The starting design is an 80-residue helical minibinder set against shikimate kinase from Eubacteriales. Every structure and binding outcome here comes from computation, not measurement.

Target: MKKKLILIGGTMGVGKTATSRELHKLLSPSAFLDGDWCWDLNPFIVNEENKAMVMDHIRHLLRGFLSNSGLDYVIFCWVMHQQQIIDDILRSLEPLDFELLNISLTCQPRALRARFQKDAQVGLRQADAVQGSIARLPLYDLLDTIKLDVTAISPLQAAAQIVQWVQTPPA

Starting binder: SEARELRNNPEGRRYMRRQPRELLAGLSPEQQQSFYSMYQREWRARREGRRVSAEEQQQFLDGFDDDQRQKVQRVLQLYV

Computed backbone of the complex, before any changes:
Amino acid sequence: MKKKLILIGGTMGVGKTATSRELHKLLSPSAFLDGDWCWDLNPFIVNEENKAMVMDHIRHLLRGFLSNSGLDYVIFCWVMHQQQIIDDILRSLEPLDFELLNISLTCQPRALRARFQKDAQVGLRQADAVQGSIARLPLYDLLDTIKLDVTAISPLQAAAQIVQWVQTPPA
Amino acid sequence: SEARELRNNPEGRRYMRRQPRELLAGLSPEQQQSFYSMYQREWRARREGRRVSAEEQQQFLDGFDDDQRQKVQRVLQLYV
Repeated sequence: MKKKLILIGGTMGVGKTATSRELHKLLSPSAFLDGDWCWDLNPFIVNEENKAMVMDHIRHLLRGFLSNSGLDYVIFCWVMHQQQIIDDILRSLEPLDFELLNISLTCQPRALRARFQKDAQVGLRQADAVQGSIARLPLYDLLDTIKLDVTAISPLQAAAQIVQWVQTPPA
Repeated sequence: SEARELRNNPEGRRYMRRQPRELLAGLSPEQQQSFYSMYQREWRARREGRRVSAEEQQQFLDGFDDDQRQKVQRVLQLYV
């Protein structure tokens, strides 16, 4: 079986990580990387040096997973709201041989608001940050990705759909 | 709408996917960020029942050459 790289993009709060964790449980042998793990810095400072370091770490980890003969699936989730971000990652993986399943999770703004409100009630997120996430939603329409609307489905249901696409890629 | 009709068949969907890719491939990083910013402003305005002003649109378009402007306007027409 040819290795598969599964990219899961989406705006903050859409459920990328939850969906990817469920997918990771369903696909074996698999590795999962969340791009945000590479930003686990204290203090959290965004500058050009740190951006370059994070990209280098992401590229290095993905190449390692895709080169490992014991892995059939590599799952990577990140915001990835602009095509050049995706293209830069994929270009850095050449000439490794794999099939690509490139997915953007989408949802209606009301579902995103509800998820931010729920997360704010338990202290995981600032409720007022949702406008930036909503502003990103239309950017995913521009991407060369398979769109999966998660407005009305759970992370497990989303992961199950992705498993089906791994077996039978959509046309 | 034209976009809706294009989305109804595989060739139309391929055509639509090509438009933003071909546009972005020809833009500098600075031009790409300008395009994304205007695209987001257009979507926000549409959701609020208004339009981005003609002055704002002209200032945005001034950052592109003639061939780029045609492609930018085509993508906005299809996606906004």

The binder's third helix lays Phe35, Tyr36, Tyr39 and Trp43 across a nonpolar patch formed by target Pro138, Leu139 and Leu142. From the second helix, Arg17 and Arg21 form salt bridges with target Asp144 and Asp87, respectively. Each swap alters the baseline, the best binder so far, which is initially this design.

## Round 1: Position 36

Binder Tyr36 rests against target Gln82, Leu139 and Leu142 and hydrogen-bonds to Gln84 and the Gln83 backbone. Would p.Tyr36Ala strengthen predicted binding?

Result: No, it weakens greatly. Alanine only grazes Leu139, the binder shifts, and the Arg17 and Arg21 salt bridges disappear. The ring probably helps position the whole interface.

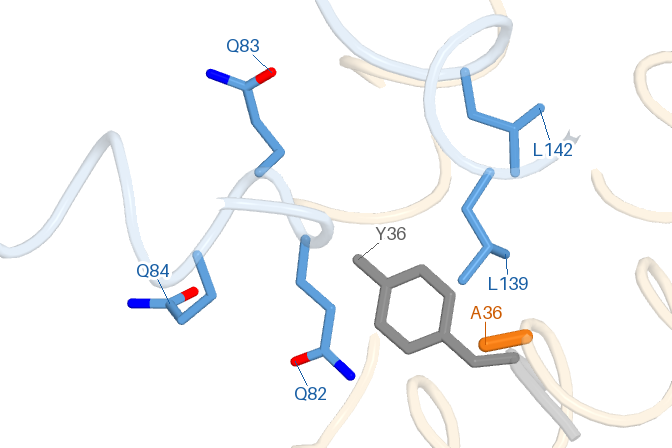
p.Tyr36Ala near Gln82, Leu139 and Leu142, with the old side chain gray, the new one orange and target residues blue. Throughout, dashed lines are the polar contacts of just the one model drawn; the description keeps to bonds found in a majority of the models.

## Round 2: Position 47

Binder Arg47 sits near target Arg113, another positive charge. Is p.Arg47Lys a predicted gain or loss?

Result: Seemingly a wash, so the baseline stays. Lysine makes no lasting contact, which suggests the charge repulsion costs little.

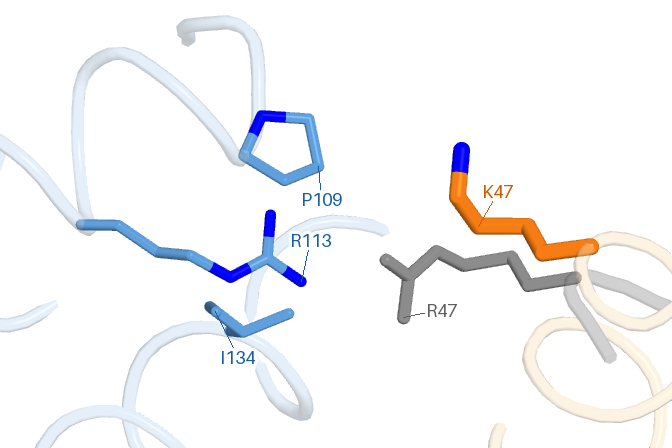
p.Arg47Lys with target Pro109, Arg113 and Ile134.

## Round 3: Position 36

Binder Tyr36 spans the target's glutamines and leucines. What affinity change is expected from p.Tyr36Asp?

Result: A large decrease, with no reliable placement of the binder. A short, charged side chain likely suits the leucines poorly.

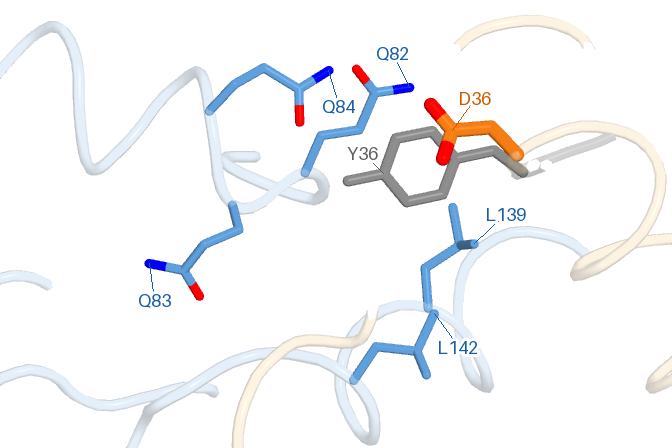
p.Tyr36Asp overlaid on the baseline pose, near target Gln82, Leu139 and Leu142.

## Round 4: Position 20

Binder Pro20 nestles against target Leu142. Where does p.Pro20Leu stand against the baseline in predicted binding?

Result: Far behind, and its docking is uncertain. Leucine is also nonpolar, so the trouble may be its extra bulk or the loss of proline's backbone constraint.

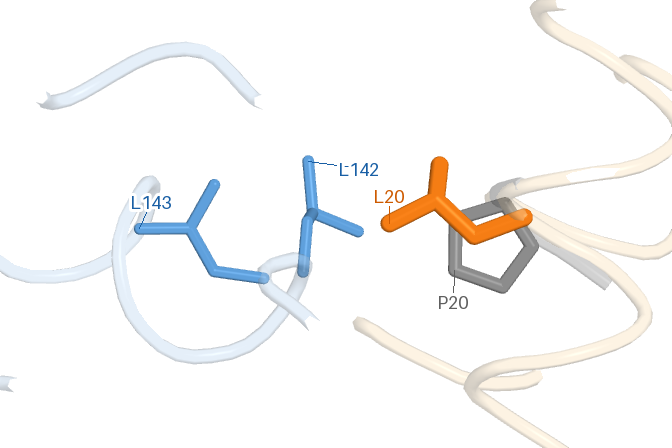
p.Pro20Leu overlaid on the baseline pose, beside target Leu142 and Leu143.

## Round 5: Position 39

Binder Tyr39 covers target Pro138, Leu139 and Leu142 and hydrogen-bonds to the Pro138 backbone. Does p.Tyr39Ser weaken or strengthen the modelled association?

Result: It weakens it sharply, leaving no dependable pose. Serine keeps a hydroxyl but is probably too small to cover the patch.

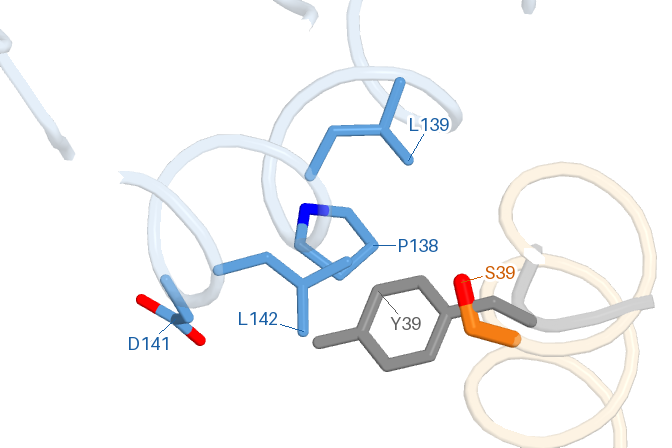
p.Tyr39Ser overlaid on the baseline pose, near target Pro138, Leu139 and Leu142.

## Round 6: Position 75

Binder Val75, in the fifth helix, just brushes target Leu142. Would p.Val75Arg make computed binding stronger?

Result: No, much weaker, with no convincing placement. So faint a contact hardly explains this; arginine may crowd the interface or disturb the binder's fold.

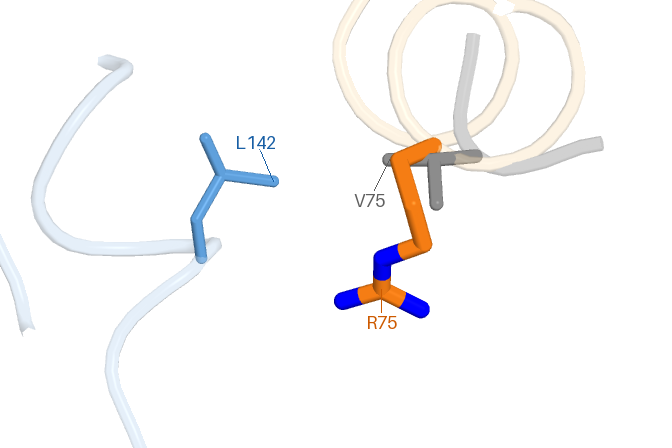
p.Val75Arg overlaid on the baseline pose, beside target Leu142.

## Round 7: Position 40

Binder Gln40 touches target Leu139 and hydrogen-bonds to the Ala135 backbone. Does p.Gln40Arg bring a gain or a loss in predicted binding?

Result: Seemingly a large loss. The pose becomes unreliable, perhaps because arginine overshoots the backbone bond and brings positive charge near target Arg136.

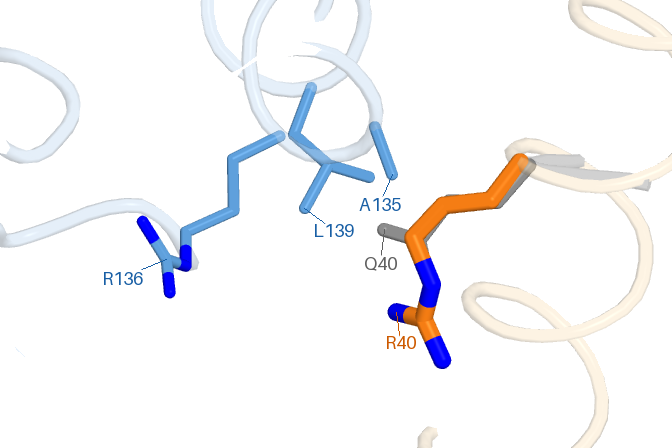
p.Gln40Arg overlaid on the baseline pose, near target Ala135, Arg136 and Leu139.

## Round 8: Position 35

Binder Phe35 leans on target Leu142. What is the expected affinity change for p.Phe35His?

Result: A steep decrease, without a trustworthy pose. Histidine's smaller, more polar ring is presumably a poorer partner for leucine.

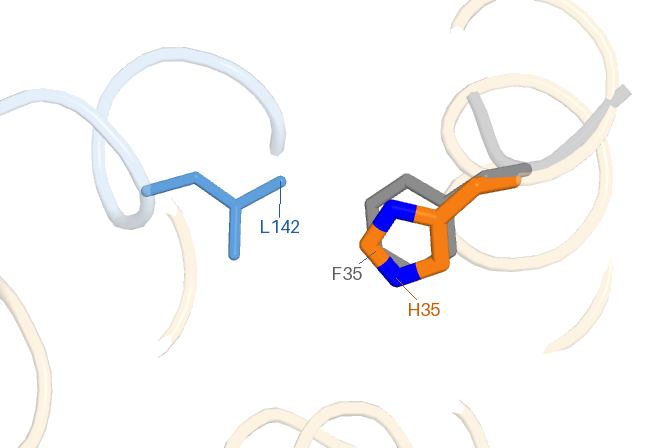
p.Phe35His overlaid on the baseline pose, beside target Leu142.

## Round 9: Position 79

Binder Tyr79, in the fifth helix, lies against target Asp141 and Leu142. Where does p.Tyr79Arg place in predicted binding?

Result: Ahead of the baseline, and the swap is carried forward. Arg79 forms a salt bridge with Asp141 and hydrogen-bonds to its backbone, so charge pairing likely helps.

Elsewhere, binder Arg17 gains a hydrogen bond to the target's Ala171 backbone, and binder Arg21 a salt bridge with target Asp144. Binder Tyr39 leaves target Leu139 and moves its hydrogen bond from Pro138 to Asp141.

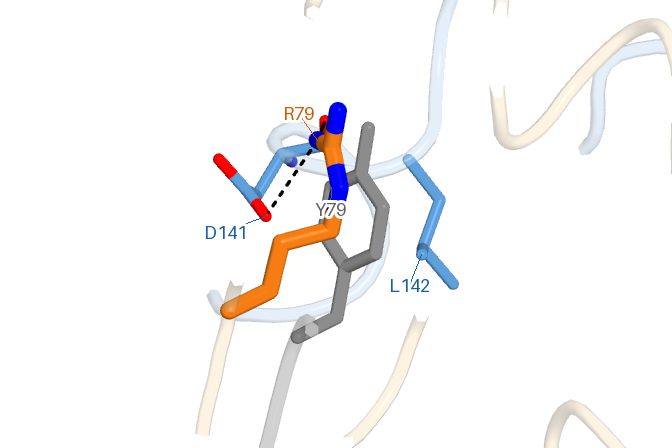
p.Tyr79Arg with target Asp141 and Leu142.

## Round 10: Position 13

Binder Arg13, in the second helix, skims target Ala171. Does p.Arg13Phe weaken or strengthen the predicted association?

Result: It does neither, and is not kept. Phenylalanine finds no steady partner, while binder Arg47 drifts from target Pro109 toward Arg113. Position 13 appears peripheral.

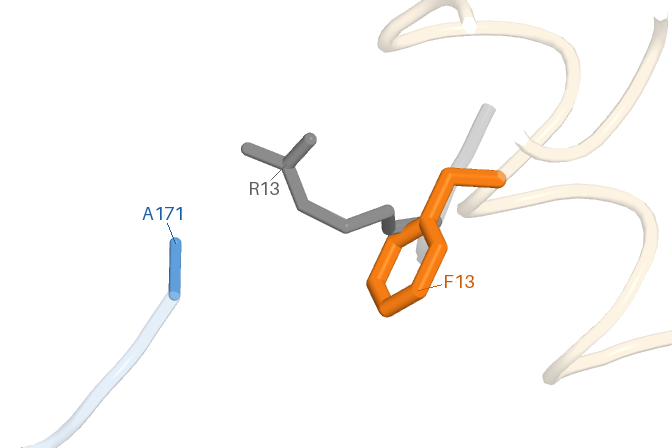
p.Arg13Phe with target Ala171.

## Round 11: Position 32

Binder Gln32, initially hydrogen-bonded to target Gln84, meets it only lightly in this baseline. Would p.Gln32Leu tighten modelled binding?

Result: No, it weakens greatly, and no clear pose emerges. The light contact does not explain this, though leucine may suit the polar surroundings poorly.

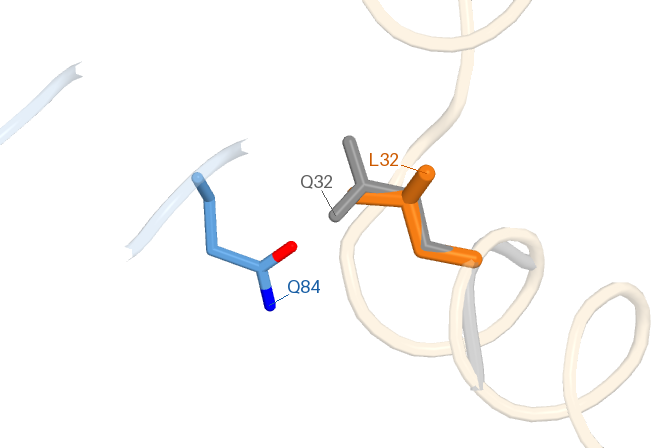
p.Gln32Leu overlaid on the baseline pose, beside target Gln84.

## Round 12: Position 17

Binder Arg17 pairs with target Asp144, touches Thr145 and hydrogen-bonds to the Ala171 backbone. Is p.Arg17Tyr a computed gain or loss?

Result: Seemingly a loss. Tyrosine only brushes Asp144 and Thr145, and binder Arg21 loses its close packing with Asp144. The missing positive charge is the likely cause.

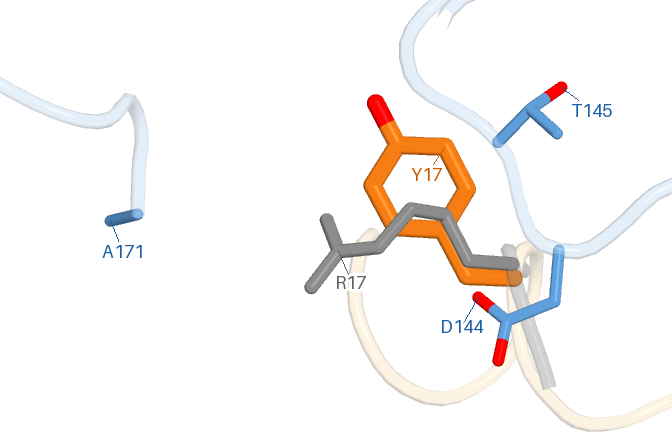
p.Arg17Tyr with target Asp144, Thr145 and Ala171.

## Round 13: Position 39

Binder Tyr39 now contacts target Pro138 and Leu142 and hydrogen-bonds to Asp141. What affinity change is expected from p.Tyr39Val?

Result: A large decrease, with the binder's placement unresolved. Being nonpolar seems insufficient, since short, branched valine lacks the ring's reach.

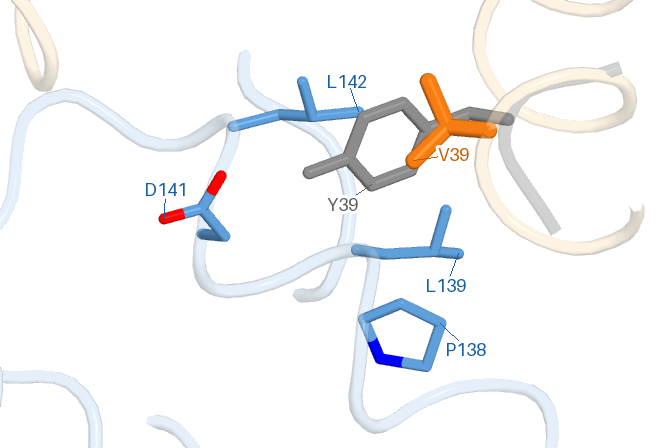
p.Tyr39Val overlaid on the baseline pose, near target Pro138, Asp141 and Leu142.

## Round 14: Position 21

Binder Arg21 lies along target Gln83 and forms salt bridges with Asp87 and Asp144. Where does p.Arg21Ser stand in predicted binding?

Result: Far behind the baseline. Serine holds no stable contact, and binder Arg17 loses its bonds to target Asp144 and Ala171. Arg21 probably steadies this charged network.

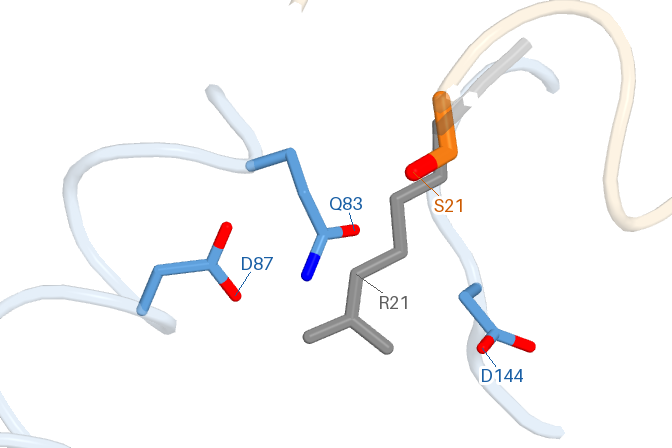
p.Arg21Ser with target Gln83, Asp87 and Asp144.

## Round 15: Position 36

Binder Tyr36 still presses against target Gln82, Leu139 and Leu142. Does p.Tyr36Asn weaken or strengthen the computed association?

Result: It weakens it severely, giving no credible pose. Alanine, aspartate and asparagine all fare badly, which points to the missing ring more than to charge.

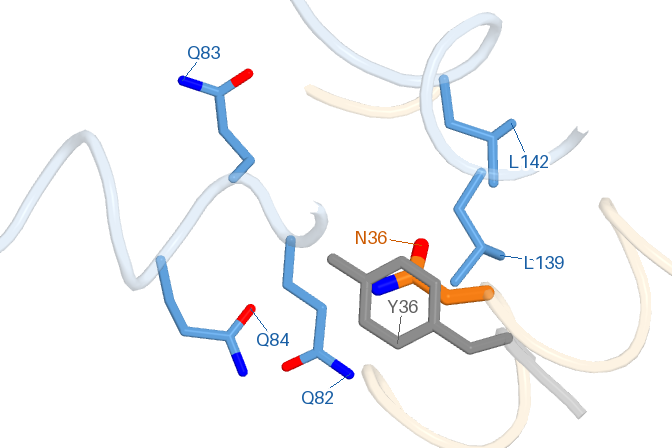
p.Tyr36Asn overlaid on the baseline pose, near target Gln82, Leu139 and Leu142.

## Round 16: Position 39

Binder Tyr39 offers its ring to target Pro138 and Leu142 and a hydrogen bond to Asp141. Would p.Tyr39Phe strengthen predicted binding?

Result: Yes, it gets stronger, and the swap is kept. Phenylalanine retains the ring contacts without the hydrogen bond. Together with serine and valine, this suggests that the ring is what matters. No new contact explains the gain, though the hydroxyl may be costly to bury.

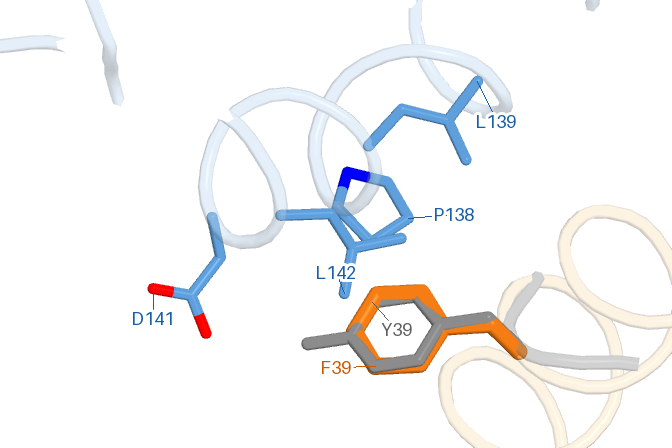
p.Tyr39Phe with target Pro138, Asp141 and Leu142.

## What this target wants

The best design carries p.Tyr79Arg + p.Tyr39Phe. It is predicted to bind far better than the start, with a confidently modelled interface.

Final binder: SEARELRNNPEGRRYMRRQPRELLAGLSPEQQQSFYSMFQREWRARREGRRVSAEEQQQFLDGFDDDQRQKVQRVLQLRV

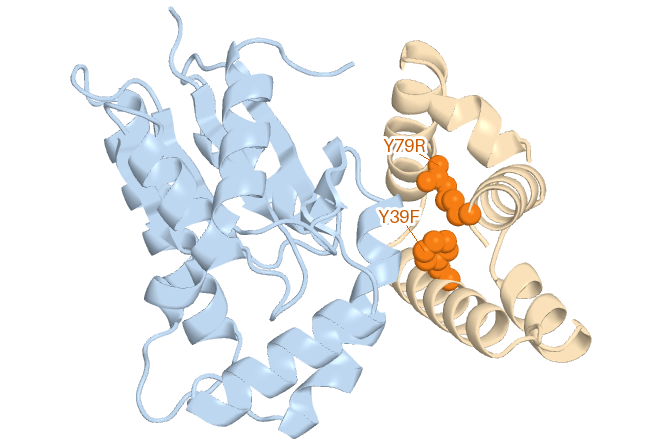
The final complex, with the target pale blue, the binder pale orange and the changed side chains as orange spheres.

The predictions favor aromatic cover for target Pro138, Leu139 and Leu142, supplied by binder Phe35, Tyr36 and Phe39, with compact Pro20 alongside. Binder Trp43 extends this cover, although no swap tests it. Around the patch, they favor arginines facing the target's acids: Arg17 at Asp144, Arg21 at Asp87 and Asp144, and Arg79 at Asp141. They also support keeping binder Gln32, Gln40 and Val75, whereas positions 13 and 47 tolerate the swaps tried.

The changes predicted to hurt, and so to avoid, are small side chains at binder positions 36 and 39, histidine at 35, leucine at 20 or 32, and uncharged replacements at 17 or 21. Added positive charge appears to pay only where an acidic partner awaits: arginine is favored at 79 but strongly disfavored at 40 and 75.